Tuning a minibinder against a bacterial DUF4926 protein

The target is a bacterial DUF4926 domain-containing protein, possibly a single domain of a longer chain. Its binding site spans several strands and adjoining loops, where hydrophobic side chains lie among histidines and glutamates.

Target sequence: MIAEHAYAVLTRDMPEHGLASGDVGVVIHIHRQSGKDEPIGYMLELFTVDGRSIGEVSVPADAVRAVNDNDRVQVRPVAAE

Starting binder, 81 residues: DPDFPEEPPDEDGLERYLDGLPYSNVKRKVERWLERVREEPGSPRGEFYRALLRVAVRVALRKVEREGDEEFLRYLREIAR

Predicted complex (target, then binder):
């Protein structure tokens, strides 16, 4: 389970959202079924490397993990229009 | 995924998160979440985004005067009605 306002890393590609494994976002909402603690999804805020918000996307809980101390930042360009 | 439950957001937690963001990021969220509300105005998904928007507008109103963004201040006042 990843806490609100923590960083999360995608563990698989999600091409329907233009996302790739290794993309990082901030959890801004945790999707739960009513009365259950187990998350089923996370709403992630995505940023450019210079910190501008790109938007939000909701992903299944099993598509992400929390960042850890051994993670390194990598950059991938997003395709132009 | 459109199948995620539309549980109401934690508005206090979201407000604290947004308060910590630069004005430009909050302004983008107002614009983006207003668009989401307008796409599905009567649905549970629309109501979820309306709750997000309410928080973002409140935060933006606190920041906008210090930024001198008079045009957006007028826009925020219209949204808040």
């Amino acid at each position: 389970m990843i806490a609100e306002h923590a960083y999360a890393v995608l563990t698989r590609d999600m091409p329907e959202h233009g996302l790739a494994s290794g993309d990082v976002g901030v959890v801004i909402h945790i999707h739960r079924q009513s009365g259950k603690d187990e998350p089923i999804g996370y709403m992630l805020e995505l940023f450019t490397v210079d910190g501008r918000s790109i938007g939000e996307v909701s992903v299944p809980a099993d598509a992400v993990r929390a960042v850890n101390d051994n993670d390194r930042v990598q950059v991938r360009p997003v395709a132009a229009e | 995924d459109p199948d995620f439950p539309e549980e109401p957001p934690d508005e206090d937690g979201l407000e604290r998160y947004l308060d910590g963001l630069p004005y430009s990021n909050v302004k983008r969220k107002v614009e983006r979440w207003l668009e989401r509300v307008r796409e599905e105005p009567g649905s549970p998904r629309g109501e979820f985004y309306r709750a997000l928007l309410r928080v973002a507008v409140r935060v933006a109103l606190r920041k906008v005067e210090r930024e001198g963004d008079e045009e957006f201040l007028r826009y925020l006042r219209e949204i808040a009605r």

Nothing here is measured; all structures and effects on binding are computed predictions. Each step alters the best design so far and is compared with it, and changes carry forward only where stated.

The first step is E7N, in the binder's N-terminal loop, where Glu7 only grazes target His29, Arg32, Gln33 and Ser34. The variant is predicted to bind more tightly than the starting design, and E7N is kept. Asn7 hydrogen bonds to target His29 and to the backbone of Ile30 and Arg32. Its short amide, both donor and acceptor, probably suits this stretch of backbone better than a long carboxylate.

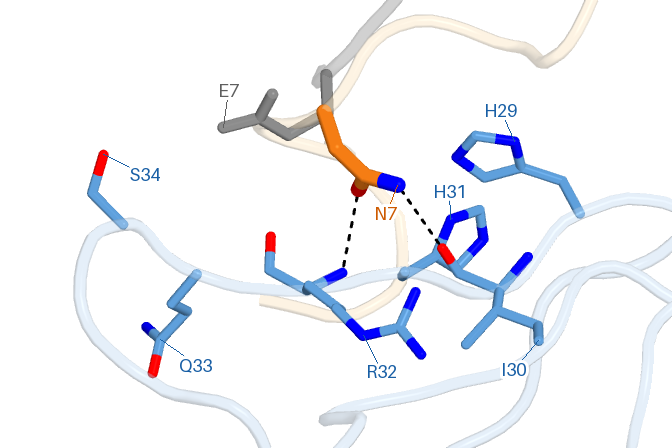
E7N beside target His29 to Ser34, with the old side chain gray, the new one orange and target residues blue. Here and below, any dashes link polar atoms that lie close in one sampled model; the text follows the consensus of the predictions, so the two can differ.

L52V shortens a side chain in the binder's third helix that rests on target Met43. Computed binding is essentially unaltered. Val52 has no lasting contact with the target, suggesting that this particular contact with Met43 is dispensable.

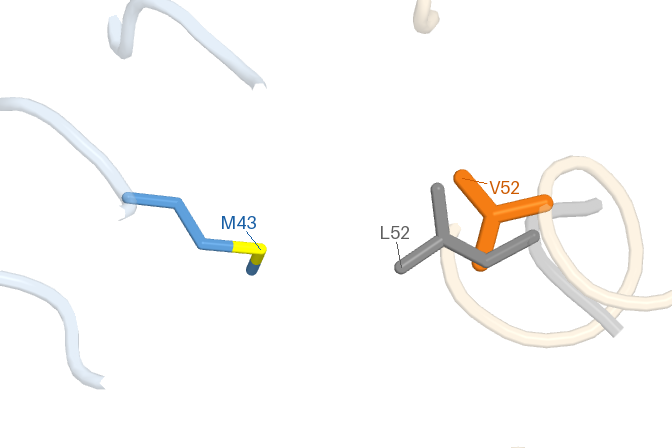
L52V with target Met43.

E6Y replaces a binder loop glutamate that lies against target Gln33 and hydrogen bonds to the backbone of Ser34. The change is predicted to strengthen binding and is kept. Tyr6 itself finds no steady partner, while binder Phe4 gains packing on target His31, Ile40 and Gly41, and binder Asn7 loses a hydrogen bond to target His29. These shifts do not clearly explain the gain.

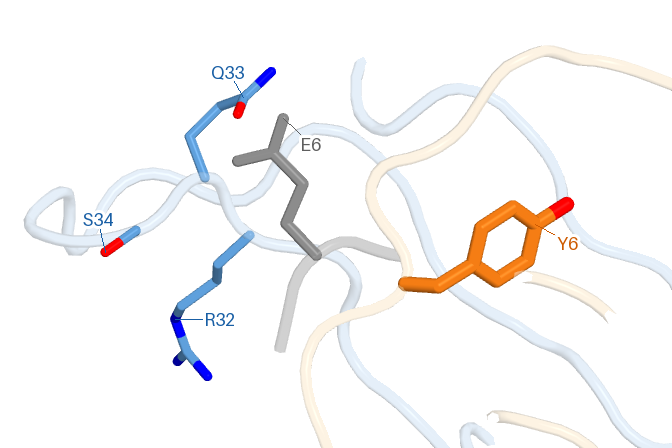
E6Y with target Arg32, Gln33 and Ser34.

R32D reverses a charge in the binder's second helix, where Arg32 forms a salt bridge with target Glu56. With this change, modelled binding appears unaffected. Asp32 now sits near a like charge, but binder Arg28 gains contact with target Ile54. Either the salt bridge is worth little or the rearrangement compensates.

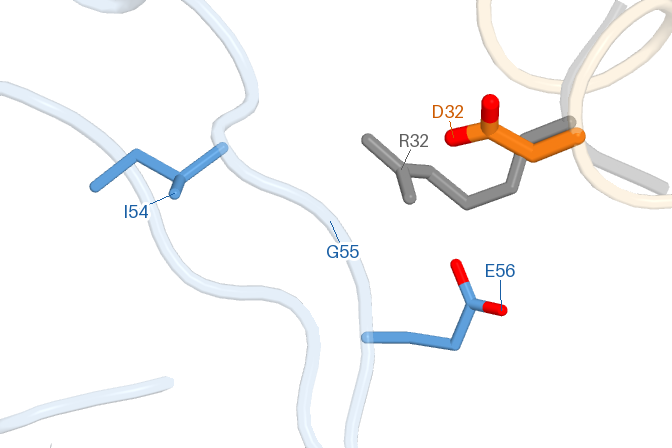
R32D with target Ile54, Gly55 and Glu56.

The next step combines L14W/L21E/R32Y/F48E. Binder Leu14 brushes target His5 and Ile28, and binder Leu21 brushes target Glu45. Binder Arg32 pairs with target Glu56, and binder Phe48 lies against target His29 and Met43. The prediction marks this as probably a far worse binder. No reliable bound arrangement emerges. Putting a carboxylate beside Met43 is one plausible cause, but the changes cannot be separated.

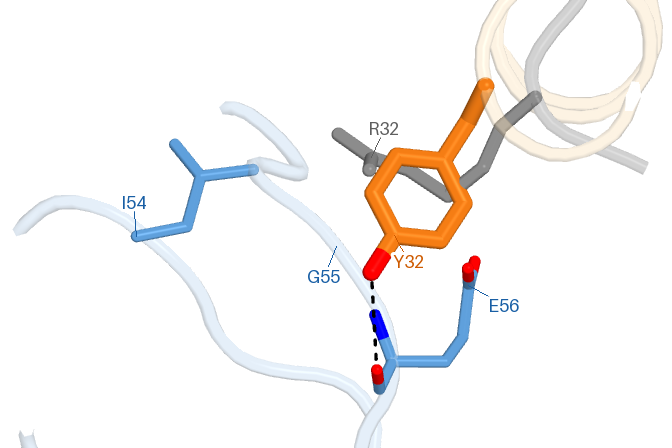
R32Y with target Ile54, Gly55 and Glu56.

N7Y puts a ring in place of binder Asn7, which hydrogen bonds along target His29, Ile30 and Arg32. The variant is predicted to bind far less tightly than the best design so far. Tyr7 contacts target Gln33 and Ser34 instead, and binder Pro5 loses packing on target His31 and Arg32. The ring seems unable to fit where the small amide holds the two chains together.

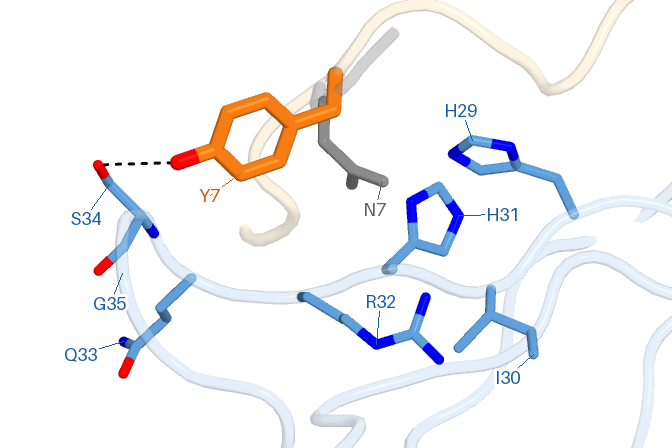
N7Y with target His29 through Gly35.

F4A/P8R/N25R/R32E alters the binder's loop and second helix. Phe4 covers a target patch including His31, Ile40 and Pro60, and Pro8 skims target His29. Asn25 hydrogen bonds to the target backbone at Gly51 and Ser53, and Arg32 pairs with target Glu56. Computed binding is much weaker. Ala4 leaves the patch, Arg8 still only skims His29, Arg25 reaches target Phe47, and Glu32 faces a like charge. Binder Asn7 also loses its backbone hydrogen bond to target His29. The losses may add up, with no single change shown to be responsible.

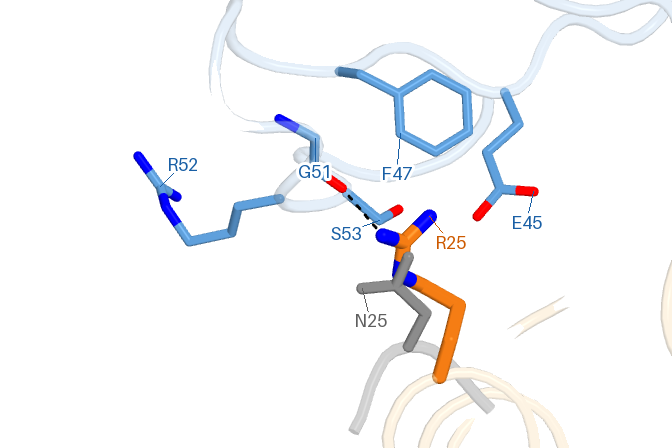
N25R with target Glu45, Phe47 and Gly51 to Ser53.

F4S removes only the binder ring that covers target His31, Ile40, Gly41 and Ser58 to Pro60. It is predicted to leave binding about the same. Ser4 hardly reaches the target, so the ring's broad contact apparently contributes little, and its loss alone is unlikely to explain the previous step.

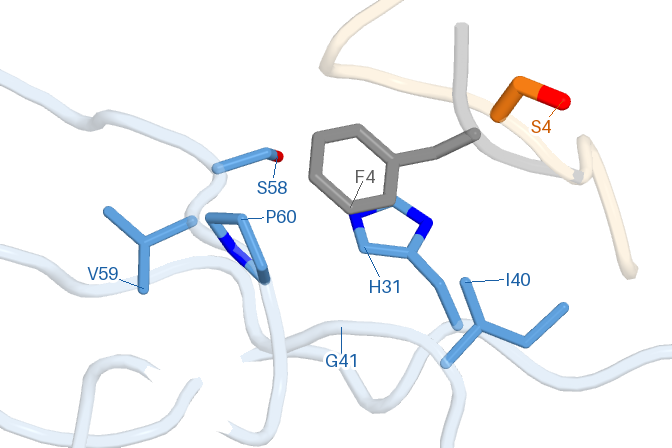
F4S with target His31, Ile40, Gly41 and Ser58 to Pro60.

R32Q exchanges the binder arginine paired with target Glu56 for a neutral amide. In its presence, predicted binding appears unaffected. Gln32 hydrogen bonds to the backbone of target Ile54. Together with R32D, this suggests that the salt bridge is optional.

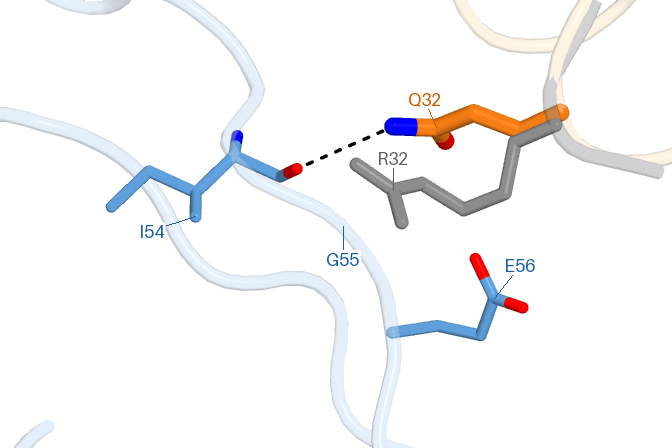
R32Q with target Ile54, Gly55 and Glu56.

R36K changes a residue of the binder's second helix that has no stable target partner. By prediction, this is probably a neutral change. Lys36 has no partner either, as might be expected when one flexible cation replaces another at the margin of an interface.

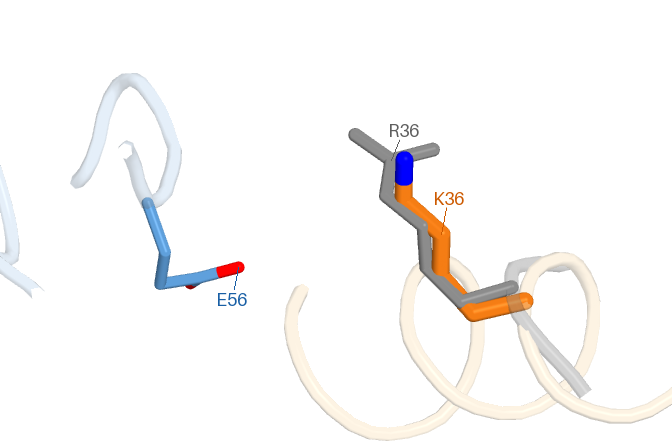
R36K with target Glu56.

N25D replaces the binder amide that hydrogen bonds to the backbone of target Gly51 and Ser53. The variant is predicted to bind about as tightly as the best design so far. Asp25, whose side chain cannot donate hydrogen bonds, loses those bonds but stays against Ser53. They appear to add little.

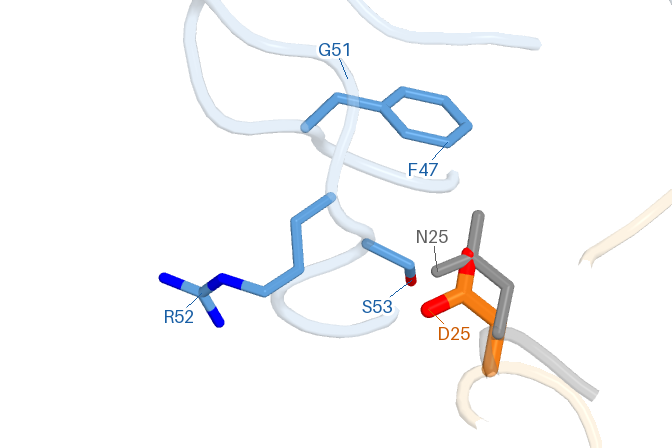
N25D with target Phe47 and Gly51 to Ser53.

L21Y enlarges a binder loop residue that just reaches target Glu45. The calculation gives essentially unaltered binding. Tyr21 hydrogen bonds to Glu45 and lies against it and target Phe47, while binder Leu52 slips off target Met43. The new contacts may only repay the cost of taking polar groups out of water.

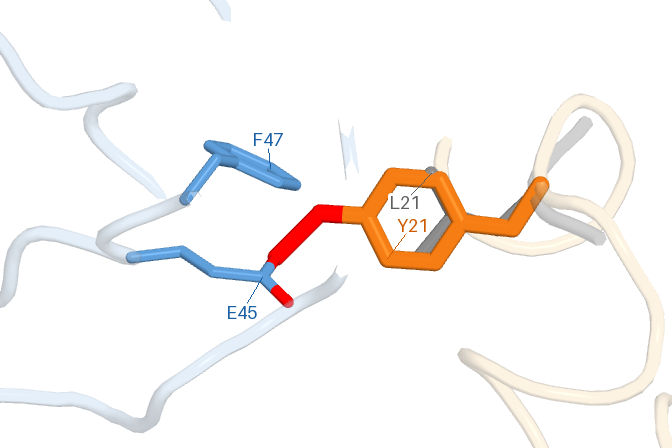
L21Y with target Glu45 and Phe47.

P5D/K29A/R32H/F48W comes next. Binder Pro5 lies along target His31 to Gln33 and Ile40, with a backbone hydrogen bond to His31. Binder Lys29 forms salt bridges with target Glu45 and Glu56, binder Arg32 shares Glu56, and binder Phe48 rests on target His29 and Met43. The combination is predicted to weaken binding greatly. The binder cannot be placed with confidence, so contacts offer no explanation. Both combinations that change Phe48 end this way, though neither isolates it.

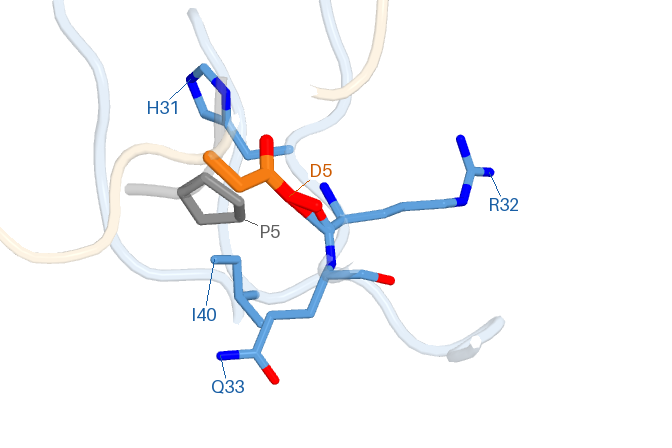
P5D with target His31, Arg32, Gln33 and Ile40.

Y17E acts on the binder's first helix, where Tyr17 lies across target His5, Val26, Ile28 and Glu45 and hydrogen bonds to that glutamate. With this change, modelled binding appears sharply diminished. Glu17 retains only the His5 contact. It probably leaves the hydrophobic patch uncovered while bringing negative charge toward Glu45.

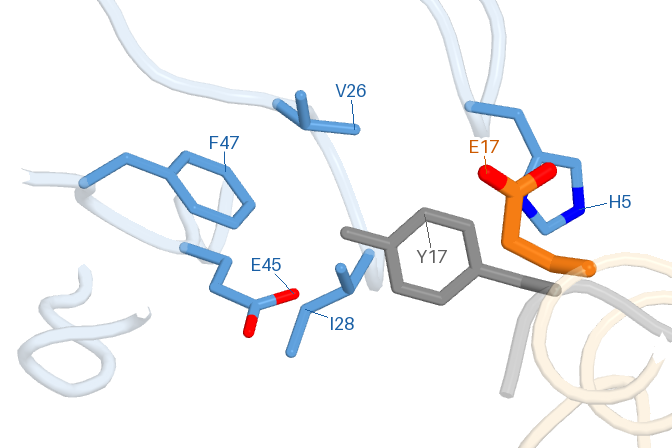
Y17E with target His5, Val26, Ile28, Glu45 and Phe47.

Y17S substitutes a small, neutral side chain for the same binder tyrosine over target Val26 and Ile28. The prediction marks it as probably a worse binder. Ser17 likewise touches only target His5. Losing the tyrosine thus seems costly in itself, and charge may account for the larger penalty with glutamate.

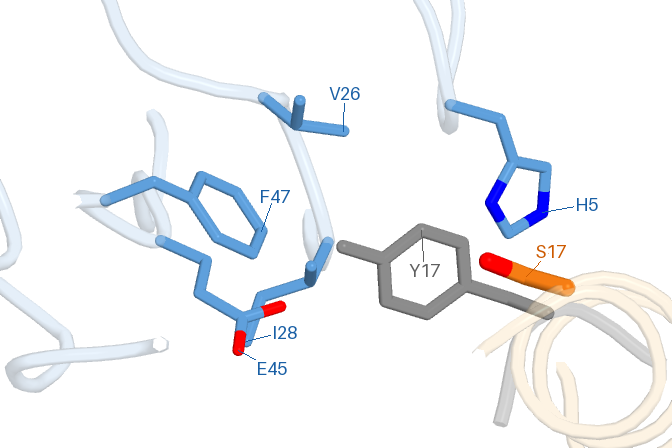
Y17S with target His5, Val26, Ile28, Glu45 and Phe47.

Y49Q removes a ring in the binder's third helix that leans on target Met43. The variant is expected to bind about as tightly as the best design so far. Gln49 makes no persistent contact, so this position, like binder position 52, seems secondary.

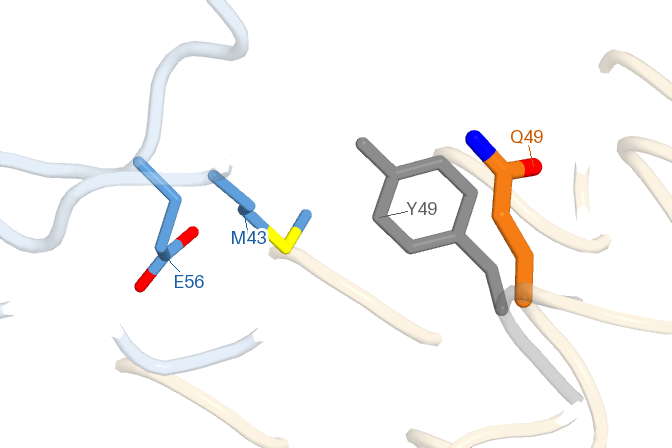
Y49Q with target Met43 and Glu56.

D10W replaces a binder loop aspartate that sits near the like charge of target Glu4. Computed binding stays about the same. Trp10 lies against target Glu4 and His5, and the contacts do not explain why removing the charge and adding packing brings no gain.

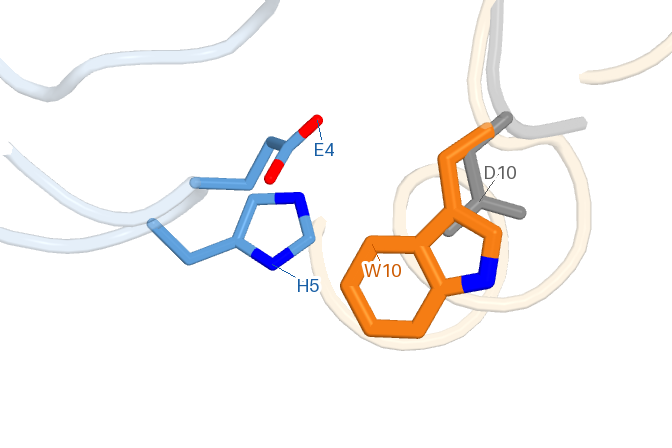
D10W with target Glu4 and His5.

R36H returns to binder Arg36, which lacks a steady target contact. With histidine there, predicted binding appears unaffected. His36 also stays clear of the target, consistent with the tolerance seen for lysine.

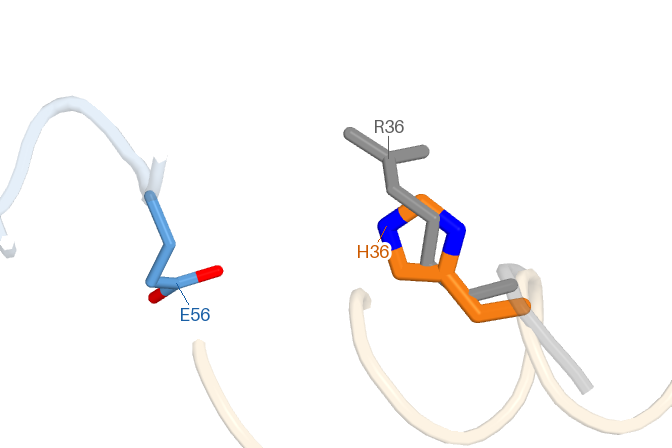
R36H with target Glu56.

G13S/L18Y/K29W/L52M spans the binder's three helices. Gly13 makes a backbone hydrogen bond to target His5, Leu18 has no steady partner, Lys29 bridges target Glu45 and Glu56, and Leu52 rests on target Met43. The combination is predicted to strengthen binding and is kept. Ser13 retains the backbone bond and adds hydrogen bonds to target Glu4 and His5. Trp29 lies against target Ile28, Glu45 and Glu56 and hydrogen bonds to Glu45. Tyr18 has no steady contact, and Met52 only grazes target Ile28. Binder Arg32 and Trp33 lose their polar links to target Glu56. The serine hydroxyl and the indole, which offers both a nonpolar face and a donor, plausibly outweigh these losses, but no change is tested alone.

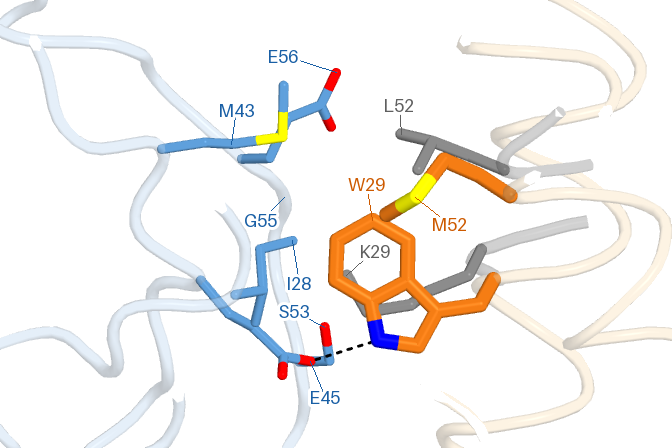
K29W and L52M with target Ile28, Met43, Glu45, Ser53, Gly55 and Glu56.

The best design overall carries E6Y/E7N/G13S/L18Y/K29W/L52M. It is predicted to bind far better than the starting design, with a confidently modelled interface.

Final sequence: DPDFPYNPPDEDSLERYYDGLPYSNVKRWVERWLERVREEPGSPRGEFYRAMLRVAVRVALRKVEREGDEEFLRYLREIAR

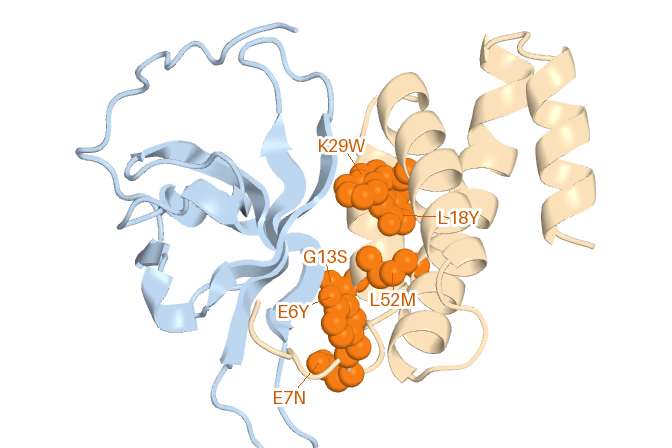
The final complex, with the target pale blue, the binder pale orange and side chains that differ from the start as orange spheres.

The predictions favor two anchors on the binder. Position 7 is best served by a small amide that hydrogen bonds along target His29 to Arg32. Position 17 is best served by a tyrosine that covers target Val26 and Ile28 and bonds to Glu45. Binder Tyr6 is also favored, for unclear reasons, as is the group of changes that places Ser13 by target Glu4 and His5 and Trp29 over target Ile28 and Glu45. Keeping binder Pro5 and Phe48 is prudent, although that evidence comes only from combined changes.

The predictions disfavor a bulky ring at binder position 7 and a small or, especially, acidic residue at 17. The single changes tried at binder positions 4, 10, 21, 25, 32, 36, 49 and 52 make little difference to computed binding, so there is room for variation at these positions, provided the anchors stay seated.